Interviewer: How does a nanobody grip a sheet where greasy side chains lie among charged ones, so that covering the first risks cutting the second off from water? That is the problem posed by the UPF0201 protein PAE1632 from Thermoprotei.

The target sequence is: MRVEAIVEVRMTEDRGKVLKALENVFTPMRIEERQSDMGTILVATCEGHKCLEKLRSAIWRQGIQDAARSVISRGIVGEDTVVFSVNKQAAYVGVVSFVTEAGESPLGPITFTVKTNDVRQFIDWLAPRTYRGRVYYEAPPPD

The starting nanobody is: EVQLVESGGGVVQPGGSLRLSCVASRISSSLFFFAWYRQTPGNQRDWLATISVSDYVYYADSVKGRFTVSRDNAKNTVYLQMNSLRPEDTALYYCRDFIGFYWGQGTLVTVSS

Backbone model:
């Protein structure tokens, strides 16, 4: 499993705060910086499911597994890849809020691209269905 | 104010080629993560291809080998090179900014004799 998390550092933003927002929801193995016309792009990459355990823990702590599952399932592209985004400002305070429409994250979101052998197992692991507000099945870690 | 503008659509014969362009204006994130979609009347938009920030390109099976995505970051432009066009490729073609969640207005491609 390979994960890429992308977040913009706008010219008006503090790079350290944006990095904290990223690290509250992701554990990168490598961060590259790329320049753009309007700021900097942090390109954070990692291999394995452990880099998303902070995101998973936040989803479970917030009790938003069903909502997350719905958003992430709509982000499936092709057979082995899923794309989804979270609000950068919410992530800065340790809150996961999914972004699905323009303008919901005015300074740009944190966008995840997950390439995995089994997209459905990944989604089941990250955001399992709940029944009467409880998780009754925990999928094994994806590969 | 954010705007994506597709261009390069037109009428071509089967087996022909077209190059579509998507120009992004006033989007600082426009160079990062783009996708091409197409839509026929009465149907949902079909995903065709995505180019990520790391320049990794994903293709739908229906277009793999015939379509190529590229970009020019200096021009804030993403391209879709379409070769070996078929009548079923007739559609309205859209670009999408995955990071900003913006869509273009579309450019029409018609493949007919």
């Amino acid at each position: 499993m390979r994960v890429e998390a992308i977040v913009e550092v706008r010219m008006t933003e503090d790079r350290g705060k944006v990095l904290k927002a990223l690290e509250n929801v992701f554990t990168p193995m490598r961060i590259e910086e790329r320049q753009s016309d309007m700021g900097t792009i942090l390109v954070a990459t990692c291999e394995g499911h452990k880099c998303l355990e902070k995101l998973r823990s936040a989803i479970w702590r917030q009790g938003i597994q069903d909502a997350a599952r719905s958003v992430i399932s709509r982000g499936i592209v092709g057979e082995d890849t899923v794309v989804f985004s979270v609000n950068k400002q919410a992530a800065y305070v340790g809150v996961v809020s999914f972004v699905t429409e323009a303008g919901e994250s005015p300074l740009g979101p944190i966008t995840f691209t997950v390439k995995t052998n089994d997209v459905r197992q990944f989604i089941d692991w990250l955001a399992p269905r709940t029944y009467r507000g409880r998780v009754y099945y925990e999928a094994p870690p994806p590969d | 104010e954010v705007q994506l503008v597709e261009s390069g659509g037109g009428v071509v014969q089967p087996g022909g080629s077209l190059r579509l362009s998507c120009v992004a204006s006033r989007i600082s994130s426009s160079l990062f993560f783009f996708a091409w979609y197409r839509q026929t009347p009465g149907n949902q938009r079909d995903w065709l291809a995505t180019i990520s920030v790391s320049d990794y390109v994903y293709y739908a099976d229906s277009v793999k080998g015939r379509f190529t995505v590229s970009r020019d970051n200096a021009k804030n432009t993403v391209y879709l090179q379409m070769n070996s066009l078929r009548p079923e490729d007739t559609a309205l073609y859209y670009c999408r900014d995955f990071i900003g969640f913006y869509w273009g207005q579309g450019t029409l491609v018609t493949v007919s004799s």

Designer: The site mixes the target's Ile6, Val43 and Val83 with Arg2, Glu4, Glu8 and Arg34, and is bordered by loops. Numbering runs sequentially along each chain, without an antibody scheme. All structures and binding effects here come from evaluating computer models, with nothing measured. Each variant is compared with its parent, the best design up to that point.

Interviewer: What does Phe101His in the nanobody's CDR3 do?

Designer: It is predicted to bind worse. Phe101 rests against the target's Ser85 and the stretch from Val99 to Ala102, whereas the histidine variant has no reliable pose. A smaller, more polar ring probably covers that patch less well. The parent stays.

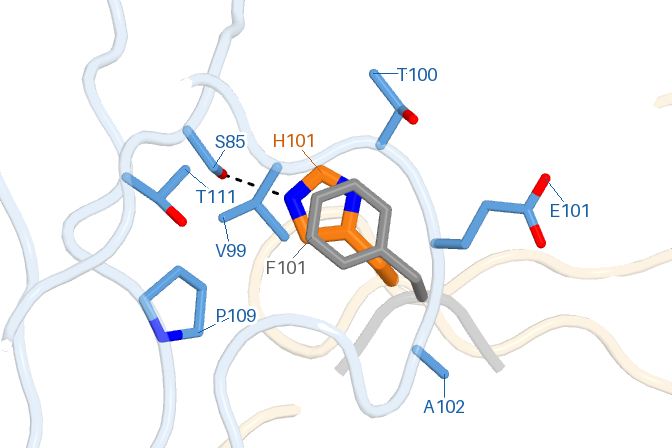
Phe101His beside target Ser85 and Val99 to Ala102, with the old side chain gray, the new one orange and target residues blue. Dashes in these pictures mark polar contacts in a single prediction; a bond that most other predictions lack is treated as absent in the text.

Interviewer: And Ser28Asn in CDR1 together with Phe101Lys?

Designer: The pair comes out behind in the prediction and is dropped. In the parent, Ser28 lies against the target's Met38, but this variant cannot be placed with confidence. Losing the phenyl ring is a plausible cause, though the two mutations aren't separated here.

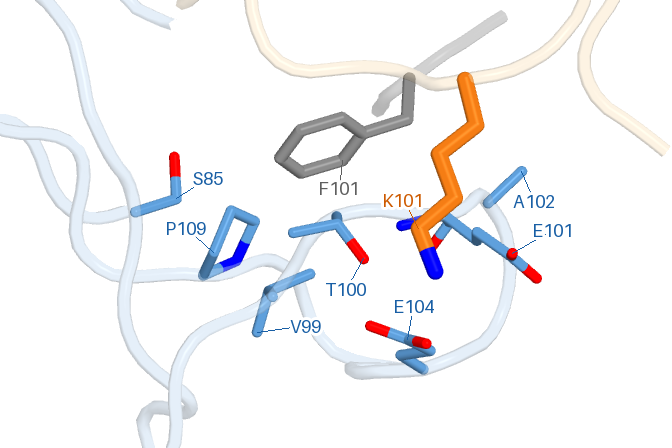
Phe101Lys, laid onto the parent's pose, near target Ser85, Glu101 and Ala102.

Interviewer: What about Ser54Ala in CDR2?

Designer: Predicted affinity is essentially unchanged, so serine stays. Ser54 hydrogen-bonds to the target's Glu4, and alanine still does so through its backbone, which may make the hydroxyl dispensable. The nanobody's Ser28 also slips off Met38.

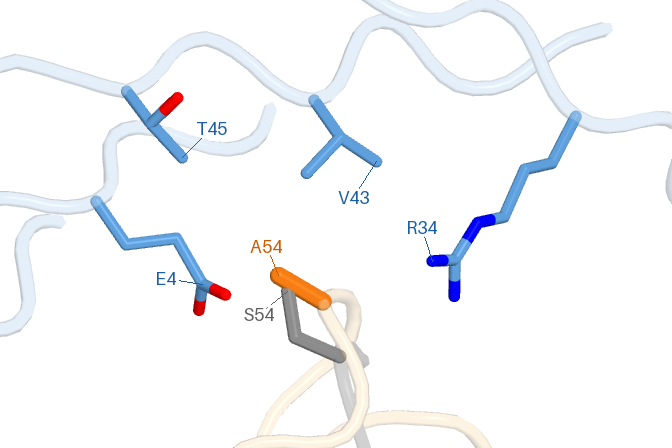
Ser54Ala with target Glu4, Arg34, Val43 and Thr45.

Interviewer: Suppose Tyr56Trp in CDR2 is combined with Ile99Val in CDR3.

Designer: That variant is predicted to bind better and becomes the parent. Tyr56 has no lasting contact, while tryptophan spreads over the target's Arg2, Val3, Glu4 and Thr45. Valine keeps isoleucine's contact with target Pro109, and Ser28 leaves Met38. A broad indole can cover the carbon portions of charged side chains, making it the likelier contributor, but neither mutation appears alone.

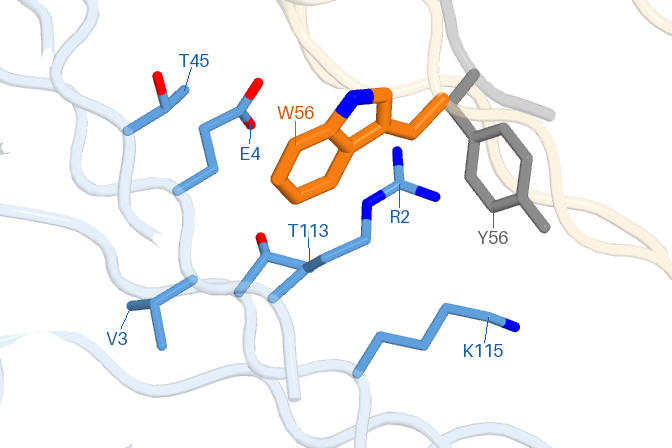
Tyr56Trp with target Arg2, Val3, Glu4 and Thr45.

Interviewer: How do Val99Thr and Phe101Asp fare in CDR3?

Designer: Predicted affinity is lower, and neither is kept. Threonine only grazes the target's Pro109, and aspartate holds none of phenylalanine's contacts. The nanobody's Phe32 picks up target Ile6 and Glu8, apparently without compensating. Both mutations replace hydrocarbon with polar groups, and a carboxylate near the target's Glu101 may be especially unwelcome.

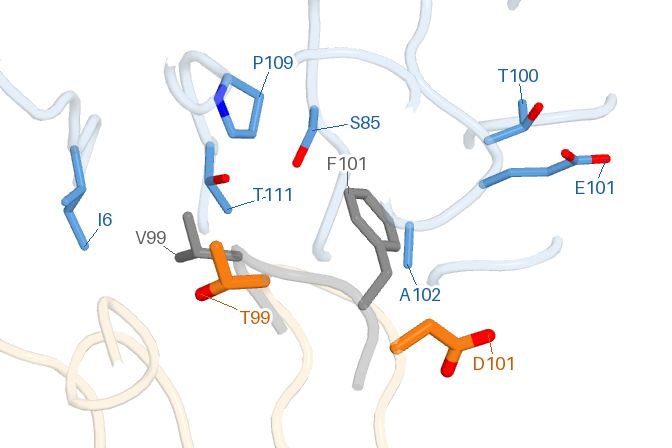
Phe101Asp and Val99Thr near target Glu101, Ala102 and Pro109.

Interviewer: What happens with Phe33Pro in CDR1?

Designer: It comes out far ahead in the prediction and is carried forward. Phe33 touches the target's Ile6, Val83, Thr111 and Thr113; proline keeps only Val83, and the nanobody repositions. Its Phe32 reaches target Pro109, its Val53 gains a backbone hydrogen bond to Glu4, and its Val99 moves from Pro109 to Ala102. Its Asp61 also escapes the like charge of target Glu79, although Phe101 loses target Val99. I infer that the new seating matters more than the lost aromatic contacts.

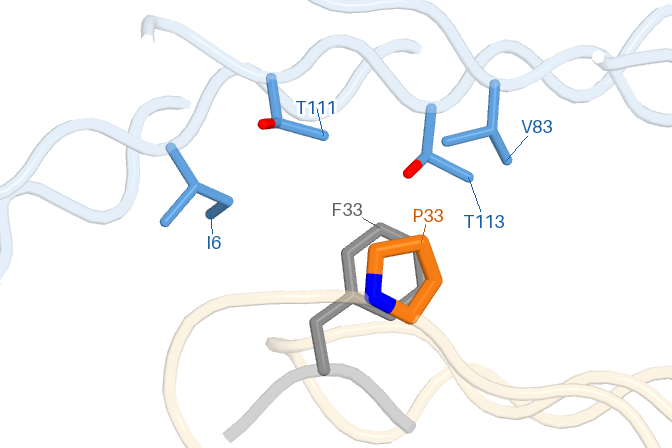
Phe33Pro with target Ile6, Val83, Thr111 and Thr113.

Interviewer: Back in CDR2, what does Val53Lys give?

Designer: Much lower predicted affinity, so valine remains. Val53 sits on the target's Ile6 while its backbone hydrogen-bonds to Glu4 and Arg34. With lysine, no dependable pose emerges. A long, positive side chain may fit poorly in that nonpolar spot beside an arginine.

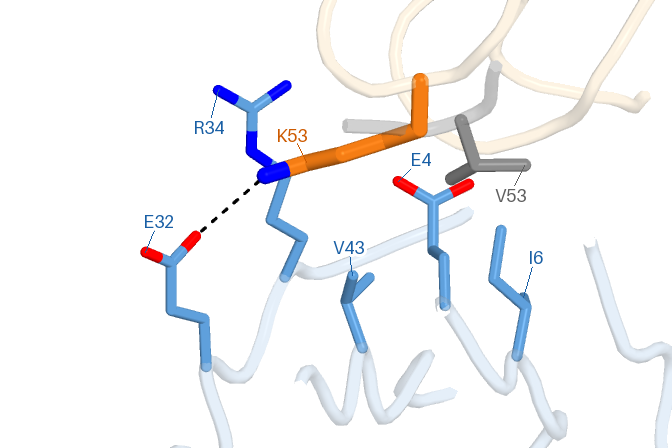
Val53Lys among target Glu4, Ile6, Arg34 and Val43.

Interviewer: And Pro33Ala in CDR1?

Designer: Alanine is predicted to bind far worse, and proline stays. The contact with target Val83 gives way to a faint brush with Ile6, and the pose moves again. The nanobody's Phe32 loses Pro109, its Val99 loses Ala102, and its Asp61 is back near Glu79. Phe101 trades target Arg74 for Val99 and Thr100. Simply removing bulk therefore seems insufficient; proline's ring probably contributes through its shape or by restraining the backbone.

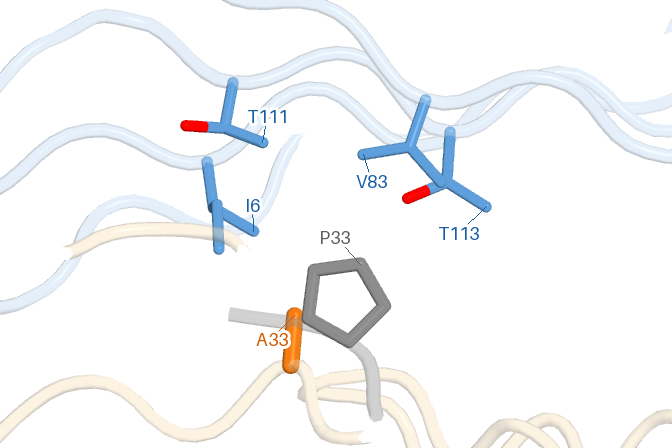
Pro33Ala with target Ile6, Val83, Thr111 and Thr113.

Interviewer: What about Val53Tyr in CDR2?

Designer: It comes out behind in the prediction and is set aside. Tyrosine keeps the target's Ile6 and adds packing against Arg34, Ile41 and Val43, but the backbone hydrogen bond to Arg34 disappears. In CDR3, Val99 leaves target Ala102 and Phe101 gains Thr100. Taken with lysine, this suggests that position 53 needs a compact side chain that lets the backbone come close.

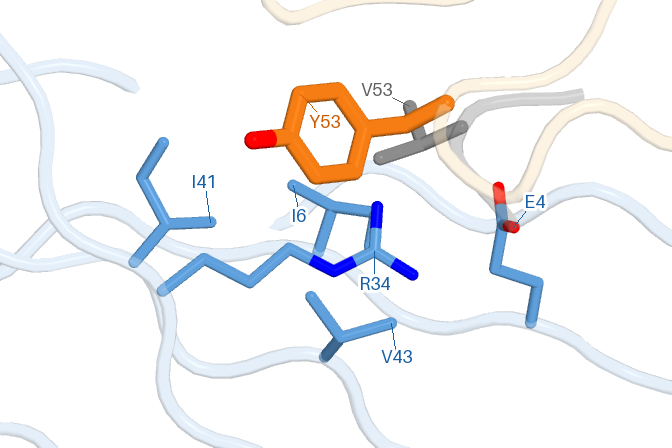
Val53Tyr with target Ile6, Arg34, Ile41 and Val43.

Interviewer: How does Ser30Tyr in CDR1 do alongside Val99Leu?

Designer: Predicted affinity is lower, leaving the parent in place. Ser30 hardly reaches the target's Ile41, whereas tyrosine lies against both Ile41 and Ser36. Leucine contacts target Pro109 instead of Ala102. These contacts don't explain the decline, and either mutation could be responsible.

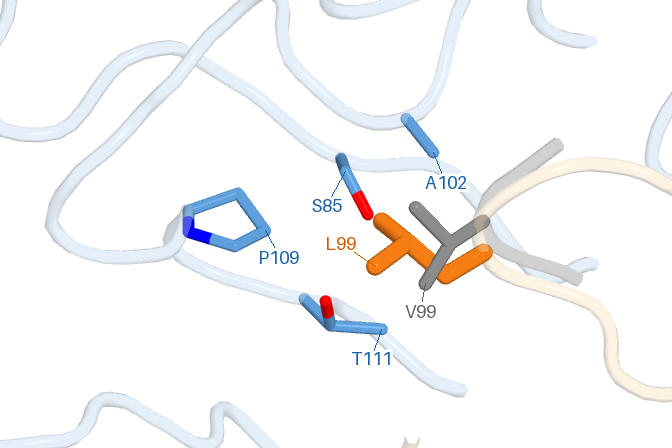
Val99Leu with target Ser85, Ala102, Pro109 and Thr111.

Interviewer: What does Ser52Thr in CDR2 change?

Designer: This variant is predicted to bind better, and it takes over as parent. Both residues only skim the target's Glu4 and Thr113, so the contacts offer no explanation. Threonine retains the hydroxyl, and its branching might steady the loop, but that is conjecture.

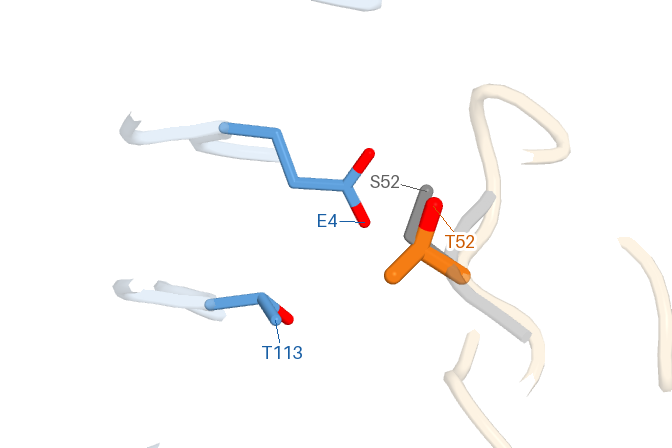
Ser52Thr beside target Glu4 and Thr113.

Interviewer: And Ser28Asn on its own?

Designer: It comes out level in the prediction and isn't adopted. Ser28 has no persistent contact in this parent, and asparagine just brushes the target's Glu8 and Ser36. The position looks peripheral, which points toward Phe101Lys as the trouble in the earlier pair, although the parent has since changed.

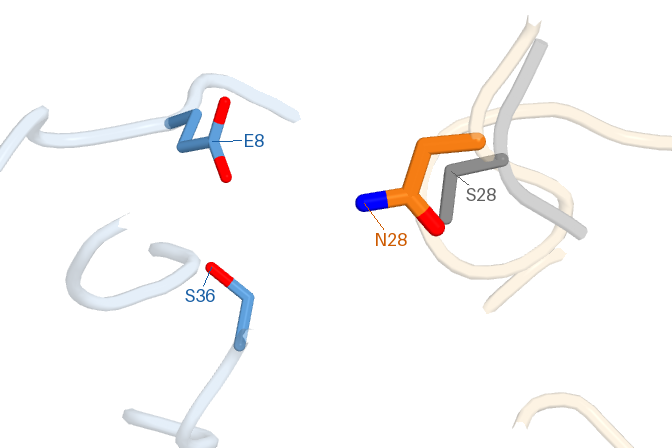
Ser28Asn near target Glu8 and Ser36.

Interviewer: What about Leu31Gln, also in CDR1?

Designer: Glutamine is predicted to bind worse, so leucine is retained. Both lie against the target's Glu8 and Ile41, and glutamine adds a hydrogen bond to Glu8. That bond may not repay the cost of stripping water from an amide next to isoleucine.

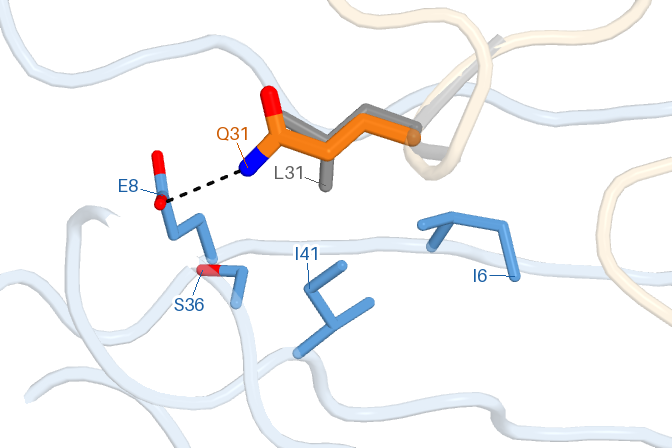
Leu31Gln with target Ile6, Glu8, Ser36 and Ile41.

Interviewer: Suppose Trp56Asp is paired with Phe98Leu in CDR3.

Designer: The pair falls far behind in the prediction and is discarded. Aspartate forms a salt bridge with the target's Arg2 but gives up tryptophan's broad coverage. Leucine keeps target Val83 and loses Val77. As the pose shifts, the nanobody's Leu31 leaves Glu8, its Phe32 leaves Pro109 and Thr111, and its Val99 finds Thr111. An exposed salt bridge is probably a poor substitute for the indole, though both mutations may contribute.

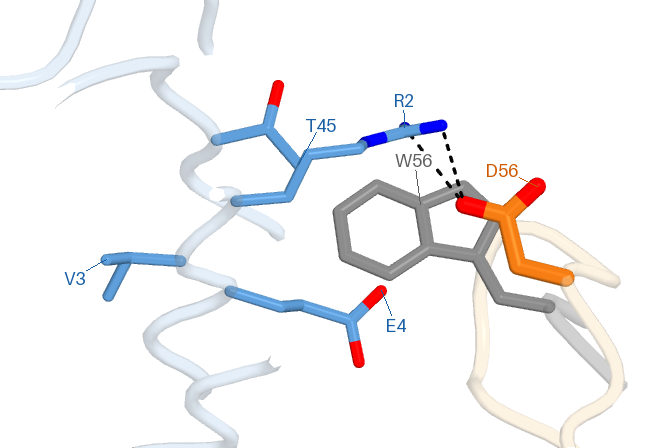
Trp56Asp with target Arg2, Val3, Glu4 and Thr45.

Interviewer: And Phe98Leu with Gly100Asn?

Designer: Predicted affinity is about the same, and the parent stands. Leucine covers the target's Val77 and Val83 as phenylalanine does, while position 100 swaps a glancing contact with target Thr100 for one with Ala102. The nanobody's Phe32 loses Pro109 and Thr111, and its Thr50 loses Val77. Leucine seems tolerated, which casts more suspicion on Trp56Asp in the previous variant.

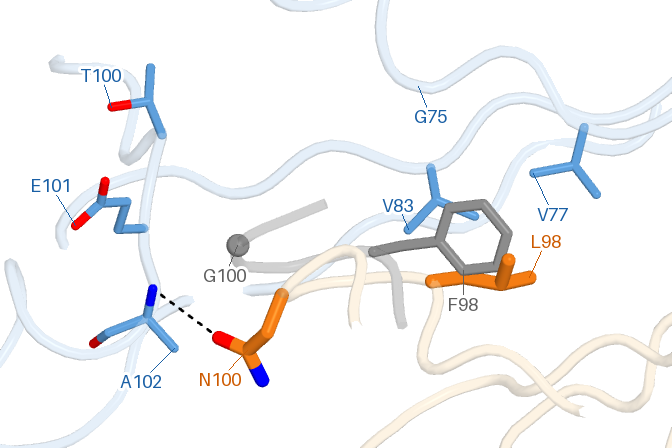
Phe98Leu and Gly100Asn with target Val77, Val83, Thr100 and Ala102.

Interviewer: What about Phe98Leu with Val99Lys?

Designer: That combination comes out ahead in the prediction, and both mutations are kept. Leucine again holds the target's Val77 and Val83, while lysine lies against Pro109 in place of valine's contact with Ala102. The nanobody resettles, bringing its Val53 onto target Val43 and its Phe101 onto Val83, while Leu31 loses Glu8 and Phe32 loses Pro109 and Thr111. Lysine's carbon chain can pack while its charge stays in water. Still, Leu99 also reached Pro109, so that contact alone seems insufficient, and the gain belongs to the pair.

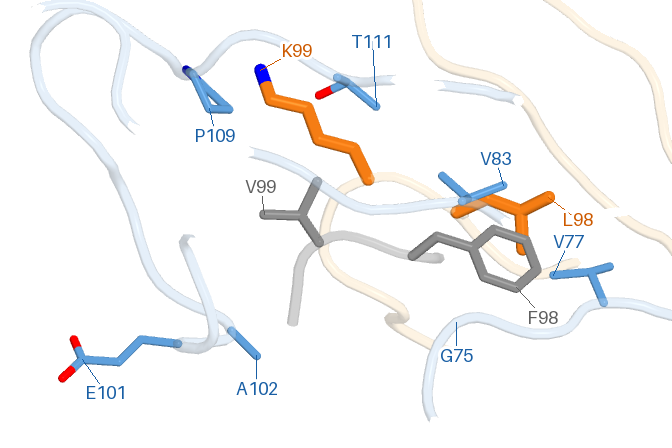
Phe98Leu and Val99Lys with target Val77, Val83, Ala102 and Pro109.

Interviewer: Which design is best overall?

Designer: That one, which carries Phe33Pro, Ser52Thr, Tyr56Trp, Phe98Leu and Ile99Lys relative to the start. Its predicted affinity is far higher than the starting nanobody's, and its modelled interface is confident.

Its sequence is: EVQLVESGGGVVQPGGSLRLSCVASRISSSLFPFAWYRQTPGNQRDWLATITVSDWVYYADSVKGRFTVSRDNAKNTVYLQMNSLRPEDTALYYCRDLKGFYWGQGTLVTVSS

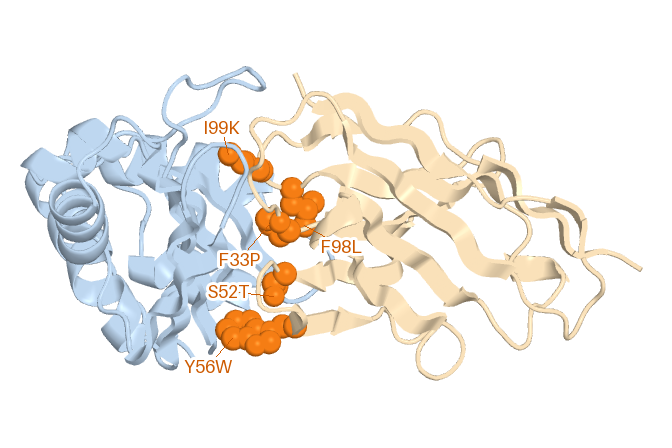
The whole final complex, with the target pale blue, the nanobody pale orange and side chains that differ from the start as orange spheres.

Interviewer: So what does this target want from a binder?

Designer: The predictions favor a CDR2 held close to the sheet. The nanobody's Thr52, Val53 and Ser54 hydrogen-bond to target Glu4, and the compact Val53 also bonds to Arg34 through its backbone while covering Ile6 and Val43. Position 56 appears to want a broad aromatic over the target's Arg2, Val3 and Thr45.

In CDR1, they favor proline at 33, apparently for how it seats the nanobody, and leucine at 31 against target Ile41, with the neighboring Ser30 hydrogen-bonding to Glu8. In CDR3, they favor a hydrophobic residue at 98 over target Val77 and Val83, phenylalanine at 101 against Gly75 and Val83, and lysine at 99 on Pro109, at least alongside Leu98.

They argue against long or bulky side chains at 53, alanine at 33, and polar replacements at 31, 101 and probably 56. In these models, an added hydrogen bond or salt bridge does not make up for giving away well-placed nonpolar surface.